# A helical minibinder against a Spirochaetota ACT domain protein

The target is an ACT domain-containing protein from Spirochaetota, and the sequence used may be a single domain of it. The site is mainly a surface of β-strands and neighboring loops, approached by a helical binder of 92 residues. All structures and outcomes here are computed, and none has been tested by experiment.

Target sequence: MKIKQTSVALENKEGRLFELTYLLMRNQIDIRSFFVNEAAEFSGVHMILDKPDLALKVLKEKGYFVREVEVFALKADDRPGGLLKVLTVLKENGLNIEYVYGFGEKHEGKAIFVFRISDIDKAIEVIRSGLVESLDHDKVTGSRAASSWELVDTL

Starting binder: MKKKLKKITKKDLDELVNEMYKILKEEFGVDKKFKKYLKKVLEKAKKKDGGKTVQKILNLVEQYKKAKKNGDEALMEYASFGQAGKYQKILD

Structure prediction before any mutation:
Amino acid sequence: MKIKQTSVALENKEGRLFELTYLLMRNQIDIRSFFVNEAAEFSGVHMILDKPDLALKVLKEKGYFVREVEVFALKADDRPGGLLKVLTVLKENGLNIEYVYGFGEKHEGKAIFVFRISDIDKAIEVIRSGLVESLDHDKVTGSRAASSWELVDTL
Amino acid sequence: MKKKLKKITKKDLDELVNEMYKILKEEFGVDKKFKKYLKKVLEKAKKKDGGKTVQKILNLVEQYKKAKKNGDEALMEYASFGQAGKYQKILD
């Protein structure tokens, strides 16, 4: 349920992102998703990689400022208000979302979103409990179960 | 080093090196050898532009410390990533 995000601090200079991606490619590390948080003179490059442990080793050996961050992912609910419900549940439990970004790959035709949050253990517990509560029990009313956003076990 | 320094003394620079190293070690896991390189890099920057870049790094260090005290993880990230970026720019 916890996903490793690889975060690199880069100067905003021509070629820095190319060098980073070239190094990852040479080590056969696939960038599955990324998010760039750009400031005036520097950026944070946040990546979901297929080989995060190797990436951390290789990037540190090359002198990059790199760290790992724990994040989680949710599959999008097609129903109106699904994202708002997730955000509401998190807010009501005192959980602060640092950022959210798209994963870039779909799972069973659904979009996946990655969340960085202040207390990931509590967030996962709260979402897991909230997903159970939001499910409609067809056997009681005959209503079709309402799907909400789902935790992704592995990417 | 809570406020803007008008003159950056050798003592002020040494203190900045210690604080910046502590932050970069916490956030990026830089090793003890990096501290020596950091000192050399900041000394170079001080000579090059009369301390302008060093002052910008000092401001980022102070932002990080305030953000950590307040539990502001987004500002801690901004300030630590900014320190890393300034270091890289000096090496250019």

At the start, binder Phe81 lies on the target's strands, binder Phe28, Val30, Phe34, Ala84 and Tyr87 gather around target Phe65, and salt bridges flank this hydrophobic center. Each round changes the binder and is compared with the parent sequence, the best design up to that point.

## Helix 4 along the target's strands

Round 1 tries Glu73Asp/Ala74Tyr/Gly85Ile. In the parent sequence, Glu73 sits near the like charge of target Glu98, Ala74 grazes that same residue, and Gly85 brushes target Glu11 and Phe42. The result is a large predicted loss. The variant cannot be placed on the target with confidence, so contacts offer no explanation, although a branched isoleucine may be too bulky for the glycine's position.

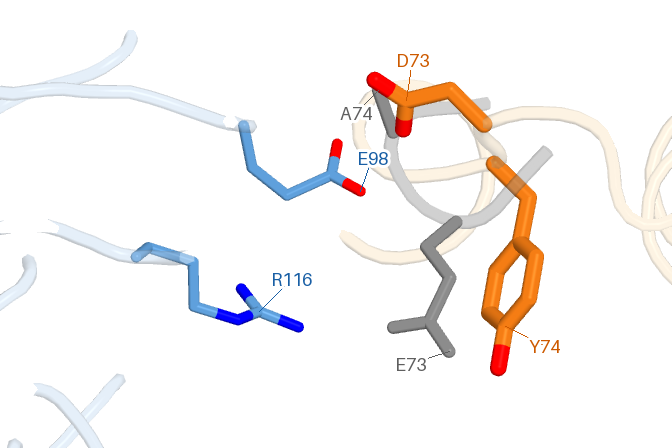
Glu73Asp/Ala74Tyr laid onto the parent's pose near target Glu98 and Arg116, with old side chains in gray, new ones in orange and target residues in blue. Only one of the repeated predictions is pictured each time, with dashes for its possible hydrogen bonds; some don't hold up in repeat predictions, and the text doesn't count them.

Round 2 combines Ala74Tyr with Tyr78Gln, replacing a ring that rests on target Ala39 and Phe42. The score is essentially unchanged, and the parent sequence stays. Tyr74 hydrogen-bonds to target Asn37 and lies against Glu98 and Tyr99, while Gln78 only skims Asn37 and Phe42. Packing gained at one position may offset packing lost at the other. Tyr74 can evidently be accommodated, which shifts suspicion in round 1 toward its companions.

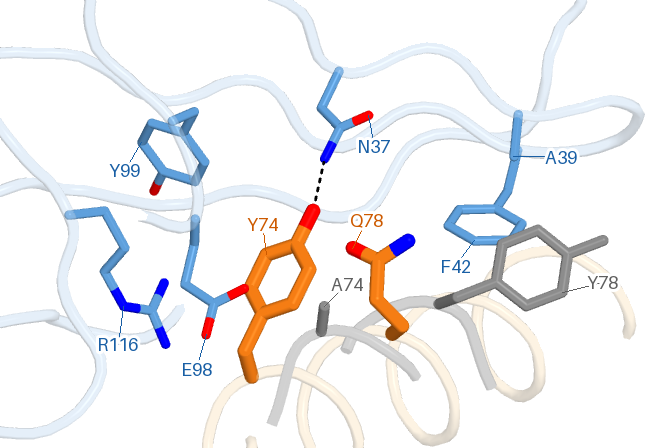
Ala74Tyr/Tyr78Gln with target Asn37, Ala39, Phe42, Glu98 and Tyr99.

Round 3 makes Phe34Gln/Glu77Tyr/Tyr87Val. Both original rings contact target Phe65, and Glu77 forms salt bridges with target Arg67 and Arg116. This variant is predicted to bind far worse. Tyr77 hydrogen-bonds to target His46 but cannot replace the charge pairing. Val87 still reaches Phe65, whereas Gln34 has no stable contact. Thinner hydrophobic cover and the missing salt bridges could both contribute.

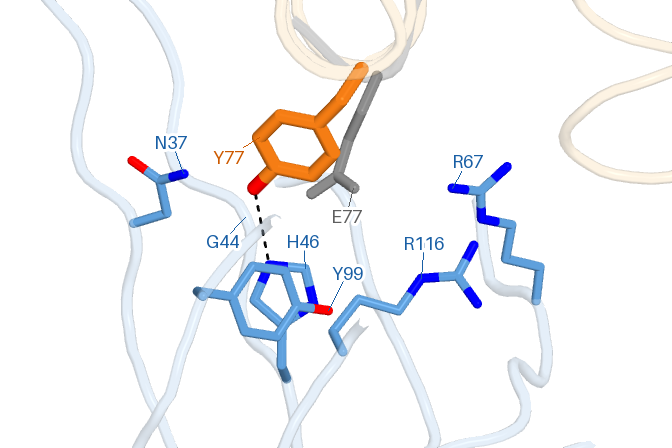
Glu77Tyr with target His46, Arg67 and Arg116.

Round 4, Glu77Gln/Gly82His, neutralizes the same glutamate and enlarges a glycine that lightly touches target Phe42. The pair is expected to reduce affinity sharply, and no reliable binding pose emerges. Glutamine keeps the length of glutamate but would attract the arginines less, and histidine may crowd the loop that carries Phe42. The two effects cannot be separated.

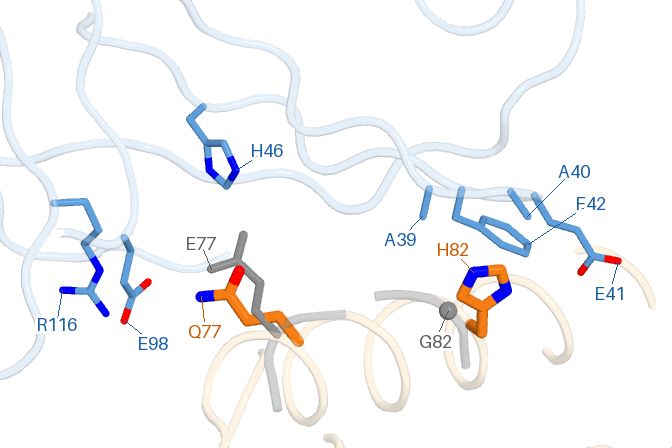
Glu77Gln/Gly82His with target Glu41, Phe42, His46 and Arg116.

## Around target Phe65 and Glu11

Round 5 tests Leu24Tyr/Gln88Tyr/Asp92Gln. Leu24 is at the fringe of target Phe65, and Gln88 hydrogen-bonds to the backbone of target Ala9 and Glu11. Asp92 pairs with target Lys13 and Arg16, despite lying near Glu11. By the score, the variant is much inferior. Both tyrosines meet Phe65, but Tyr88 keeps only the Ala9 hydrogen bond and Gln92 forms no salt bridges. The binder also shifts, taking its Val30 off Phe65 and its Phe28 off Ala9, so the added rings may come at the expense of existing packing.

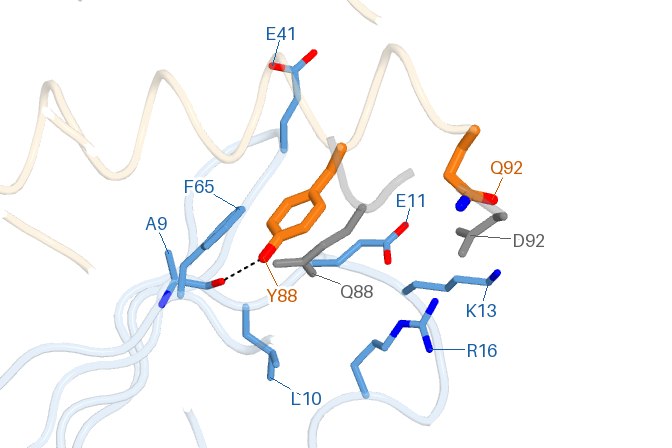
Gln88Tyr/Asp92Gln with target Ala9, Glu11, Lys13, Arg16 and Phe65.

Round 6 introduces Phe28Trp/Ala84Phe/Lys89His. Phe28 sits against target Ala9, Phe65 and Val66, Ala84 against Phe65, and Lys89 against Glu11. A large predicted loss follows, with no dependable model of the complex. Enlarging two side chains that already contact Phe65 could overfill the space, though there is no pose to confirm it.

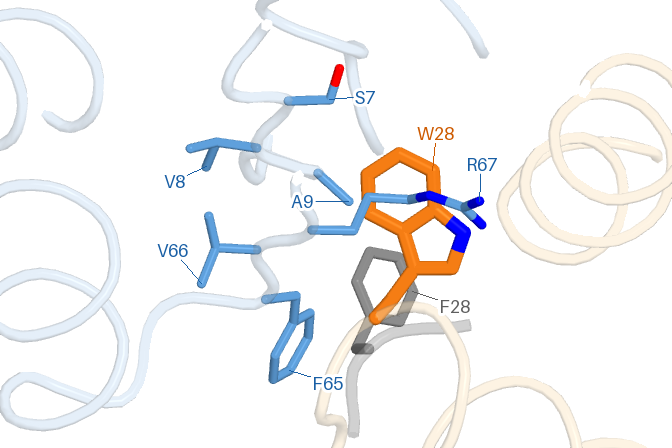
Phe28Trp with target Ala9, Phe65, Val66 and Arg67.

Round 7 is Glu27Gln/Ala84Ile/Gly85Tyr. It alters a salt-bridge partner of target Arg67 and the two small residues facing target Phe65 and Phe42. The design is predicted to bind much worse. Gln27 makes a backbone hydrogen bond with Arg67, Ile84 stays on Phe65, and Tyr85 spreads over target Glu11, Glu41 and Phe42, hydrogen-bonding to Glu41. However, binder Gln88 loses both its hydrogen bonds to the target backbone, and binder Phe81 leaves target His46. The extra bulk plausibly keeps helix 4 from seating closely.

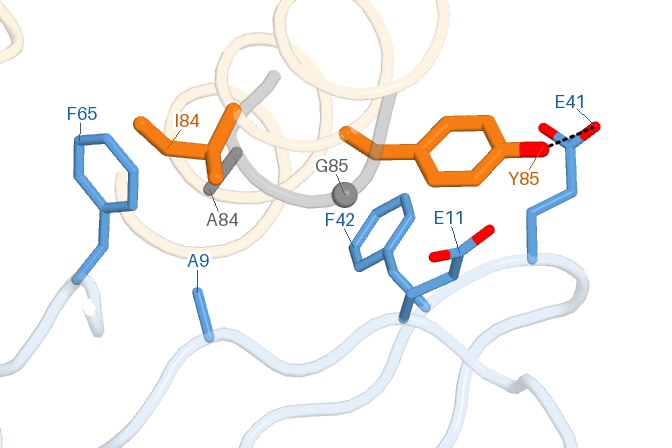
Ala84Ile/Gly85Tyr with target Glu11, Glu41, Phe42 and Phe65.

In round 8, Tyr87Phe/Lys89Arg removes a hydroxyl from a ring on target Phe65 and swaps the basic side chain resting on target Glu11. The outcome is a predicted loss, smaller than in round 7. Phe87 maintains the ring contact, while Arg89 only brushes target Glu11 and Glu41. Looser packing at 89 is a possible cause, but the missing hydroxyl cannot be ruled out.

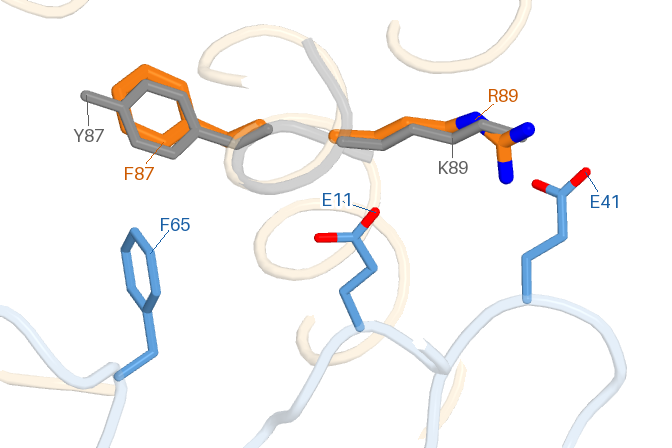
Tyr87Phe/Lys89Arg with target Glu11, Glu41 and Phe65.

Round 9 pairs Ala74Lys with Lys89Asn, at positions beside target Glu98 and Glu11 respectively. These changes are expected to reduce affinity greatly. Lys74 forms no salt bridge with Glu98, and the shorter Asn89 scarcely reaches Glu11. The binder moves, and its Glu77 loses the bridge to target Arg116. Placing opposite charges near each other does not ensure that they pair, and the long side chain of Lys89 may help hold the helix in position.

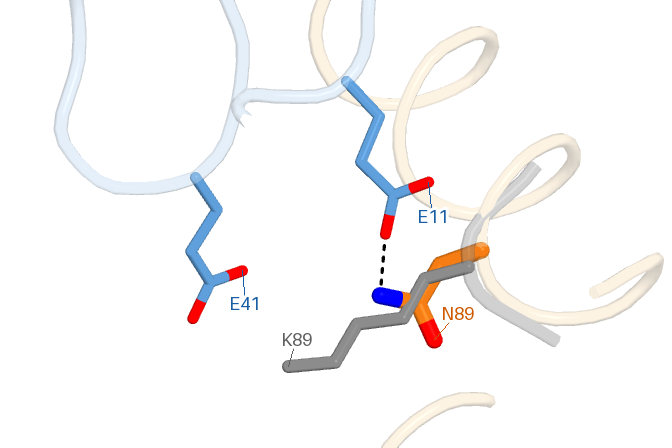
Lys89Asn with target Glu11 and Glu41.

## The hydrophobic cluster on helices 1 and 2

Round 10 applies Phe28Trp/Phe34Leu to two rings that both contact target Phe65. The variant is far inferior by the score and has no trustworthy pose. Both replacements are hydrophobic, which suggests that shape matters here as well. Tryptophan at 28 has now appeared in two large predicted losses, though never alone.

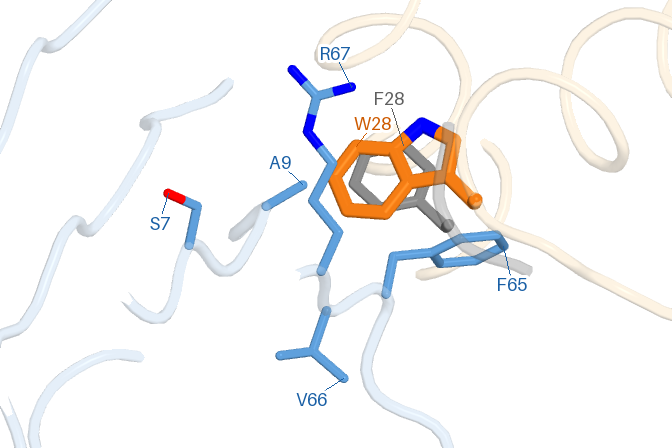
Phe28Trp with target Ser7, Ala9, Phe65, Val66 and Arg67.

Round 11 makes Leu24Phe/Gly85Asn/Gln88His. The leucine and glycine have only marginal contacts, while the glutamine binds the backbone of target Ala9 and Glu11. The variant is predicted to bind worse. Phe24 meets target Phe65, Asn85 meets Phe42, and His88 redirects its hydrogen bond to the backbone of target Gly63. Meanwhile binder Phe28 loses target Ala9, and binder Glu77 loses its bridge to Arg67. As in round 5, new contacts seem to displace established ones.

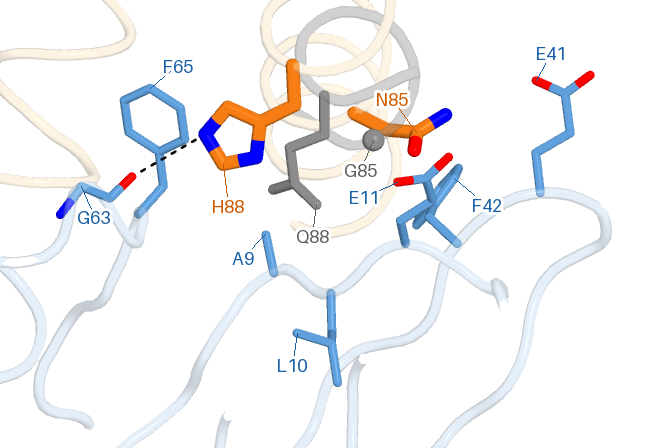
Gly85Asn/Gln88His with target Ala9, Glu11, Phe42, Gly63 and Phe65.

Round 12, Phe28Leu/Glu77Asp/Tyr87Phe, trims two side chains on target Phe65 and shortens the acid between target Arg67 and Arg116. It brings a large predicted loss, and the binding pose is uncertain. Aspartate may be too short to reach both arginines, and leucine may underfill the space left by phenylalanine. Tyr87Phe also appeared in the milder loss of round 8, so it could share the blame.

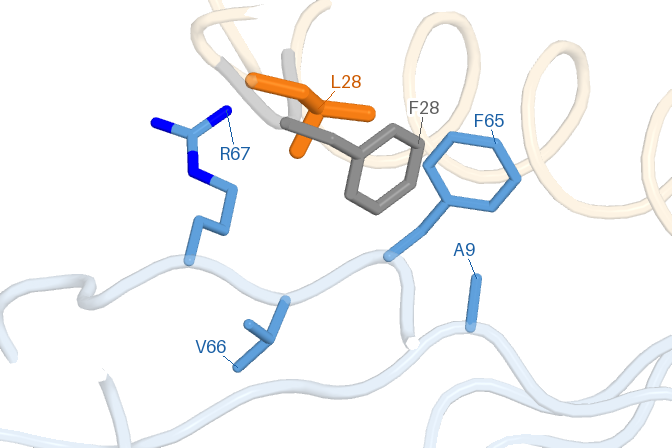
Phe28Leu with target Ala9, Phe65, Val66 and Arg67.

## Target Phe42 and Arg67

Round 13 tries Leu60Tyr/Ala74Tyr/Tyr78Gln. Leu60, on helix 3, has no consistent target contact, Ala74 grazes target Glu98, and Tyr78 covers target Ala39 and Phe42. This design is predicted to bind better and becomes the parent sequence. Tyr60 and Gln78 both lie against Phe42, and Tyr74 again engages target Asn37, Glu98 and Tyr99. Because round 2 had the other two changes without a gain, Leu60Tyr makes the difference in this background. Its ring probably restores cover of Phe42 given up with Tyr78.

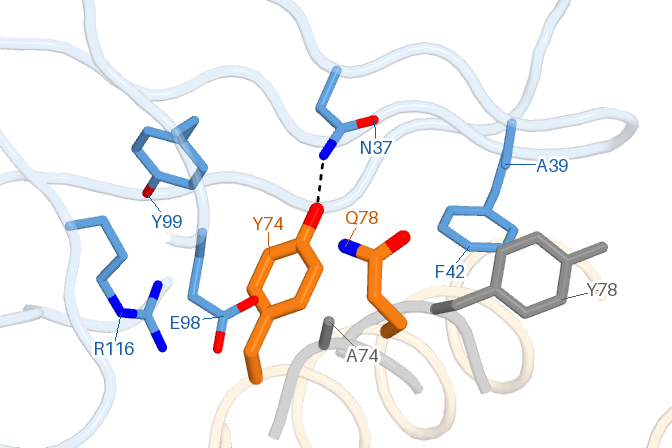
Ala74Tyr/Tyr78Gln with target Asn37, Ala39, Phe42, Glu98 and Tyr99.

Round 14 adds Glu27Met/Gly82Ala, replacing the glutamate paired with target Arg67 and the glycine just touching target Phe42. The pair is expected to enhance affinity, and both changes are carried forward. Met27 lies along Arg67 and makes a backbone hydrogen bond with it, while Ala82 fits against target Glu41 and Phe42. Binder Tyr60 moves from Phe42 to Glu41, and binder Lys56 loses a salt bridge to Glu41.

Methionine suits the aliphatic stem of arginine. Alanine favors a helix and may fill a gap too small for the histidine of round 4. Either change could account for the predicted gain.

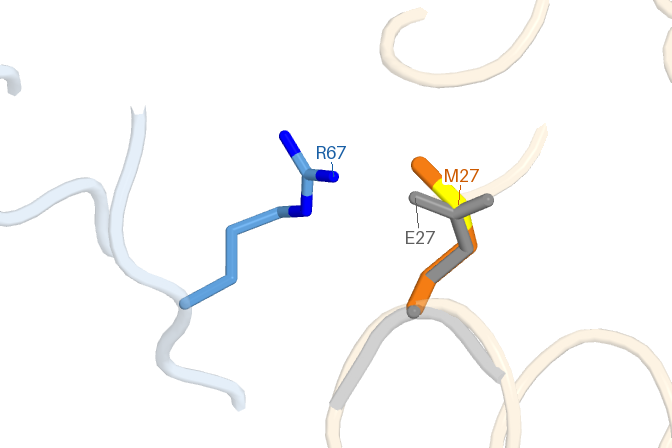
Glu27Met with target Arg67.

## The edge of the Phe65 patch

Round 15 tests Val30Leu/Gln88Met. Both old residues contact target Phe65, and Gln88 also touches target Glu11 and hydrogen-bonds to the Ala9 backbone. Predicted binding is about the same, so the parent sequence is retained. Leu30 stays on Phe65, and Met88 trades the hydrogen bond for packing against target Leu10, alongside Glu11 and Phe65. That bond therefore seems dispensable here, and a flexible chain may fit where the rings of rounds 5 and 11 fit less well.

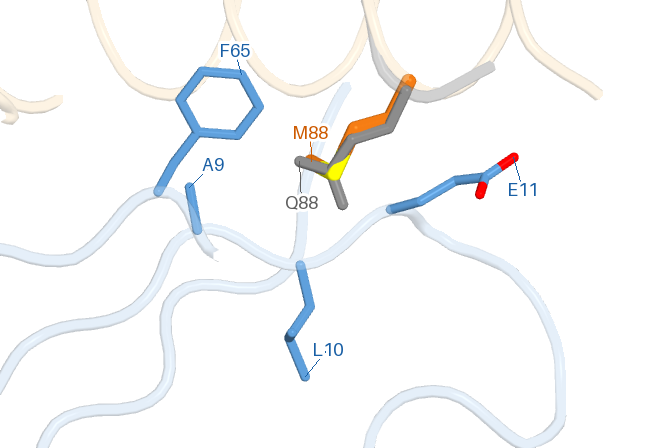
Gln88Met with target Ala9, Leu10, Glu11 and Phe65.

## What the target wants from a binder

The best design comes from round 14 and carries Glu27Met/Leu60Tyr/Ala74Tyr/Tyr78Gln/Gly82Ala. It is predicted to bind better than the starting binder, and its interface is modeled with confidence.

Final binder: MKKKLKKITKKDLDELVNEMYKILKEMFGVDKKFKKYLKKVLEKAKKKDGGKTVQKILNYVEQYKKAKKNGDEYLMEQASFAQAGKYQKILD

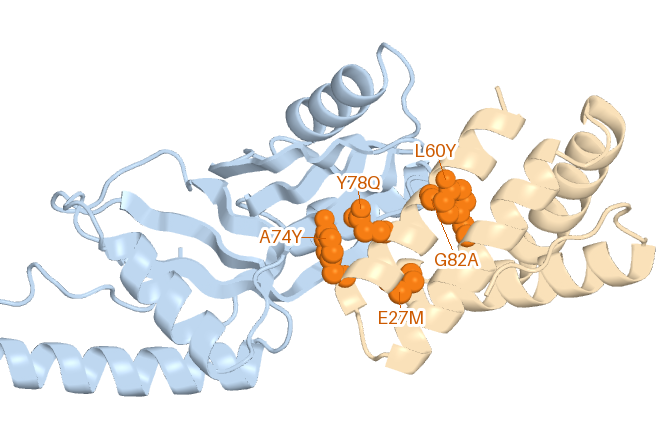
The final complex, with the target in pale blue, the binder in pale orange and the side chains that differ from the start as orange spheres.

The predictions favor a closely fitted hydrophobic center. Binder Phe81, never varied, spans the target's strands, while binder Phe28, Val30, Phe34, Ala84 and Tyr87 surround target Phe65. Binder Glu77 bridges target Arg67 and Arg116, and every variant lacking it scores far worse. Toward the binder's C-terminus, the predictions favor glutamine or methionine at 88, lysine at 89 against target Glu11, and aspartate at 92 for target Lys13 and Arg16.

The predicted gains come from the periphery: tyrosine at binder position 60 beside target Glu41 and Phe42, tested with Tyr74 and Gln78, and methionine at 27 together with alanine at 82. Most positions were changed only in combination, so individual preferences remain inferences. On that evidence, avoid resizing the binder's Phe28 or Phe34, shortening or neutralizing its Glu77, putting a ring at 88, or adding bulk at 82, 84 and 85, where the predictions favor small residues that let helix 4 lie close to the target.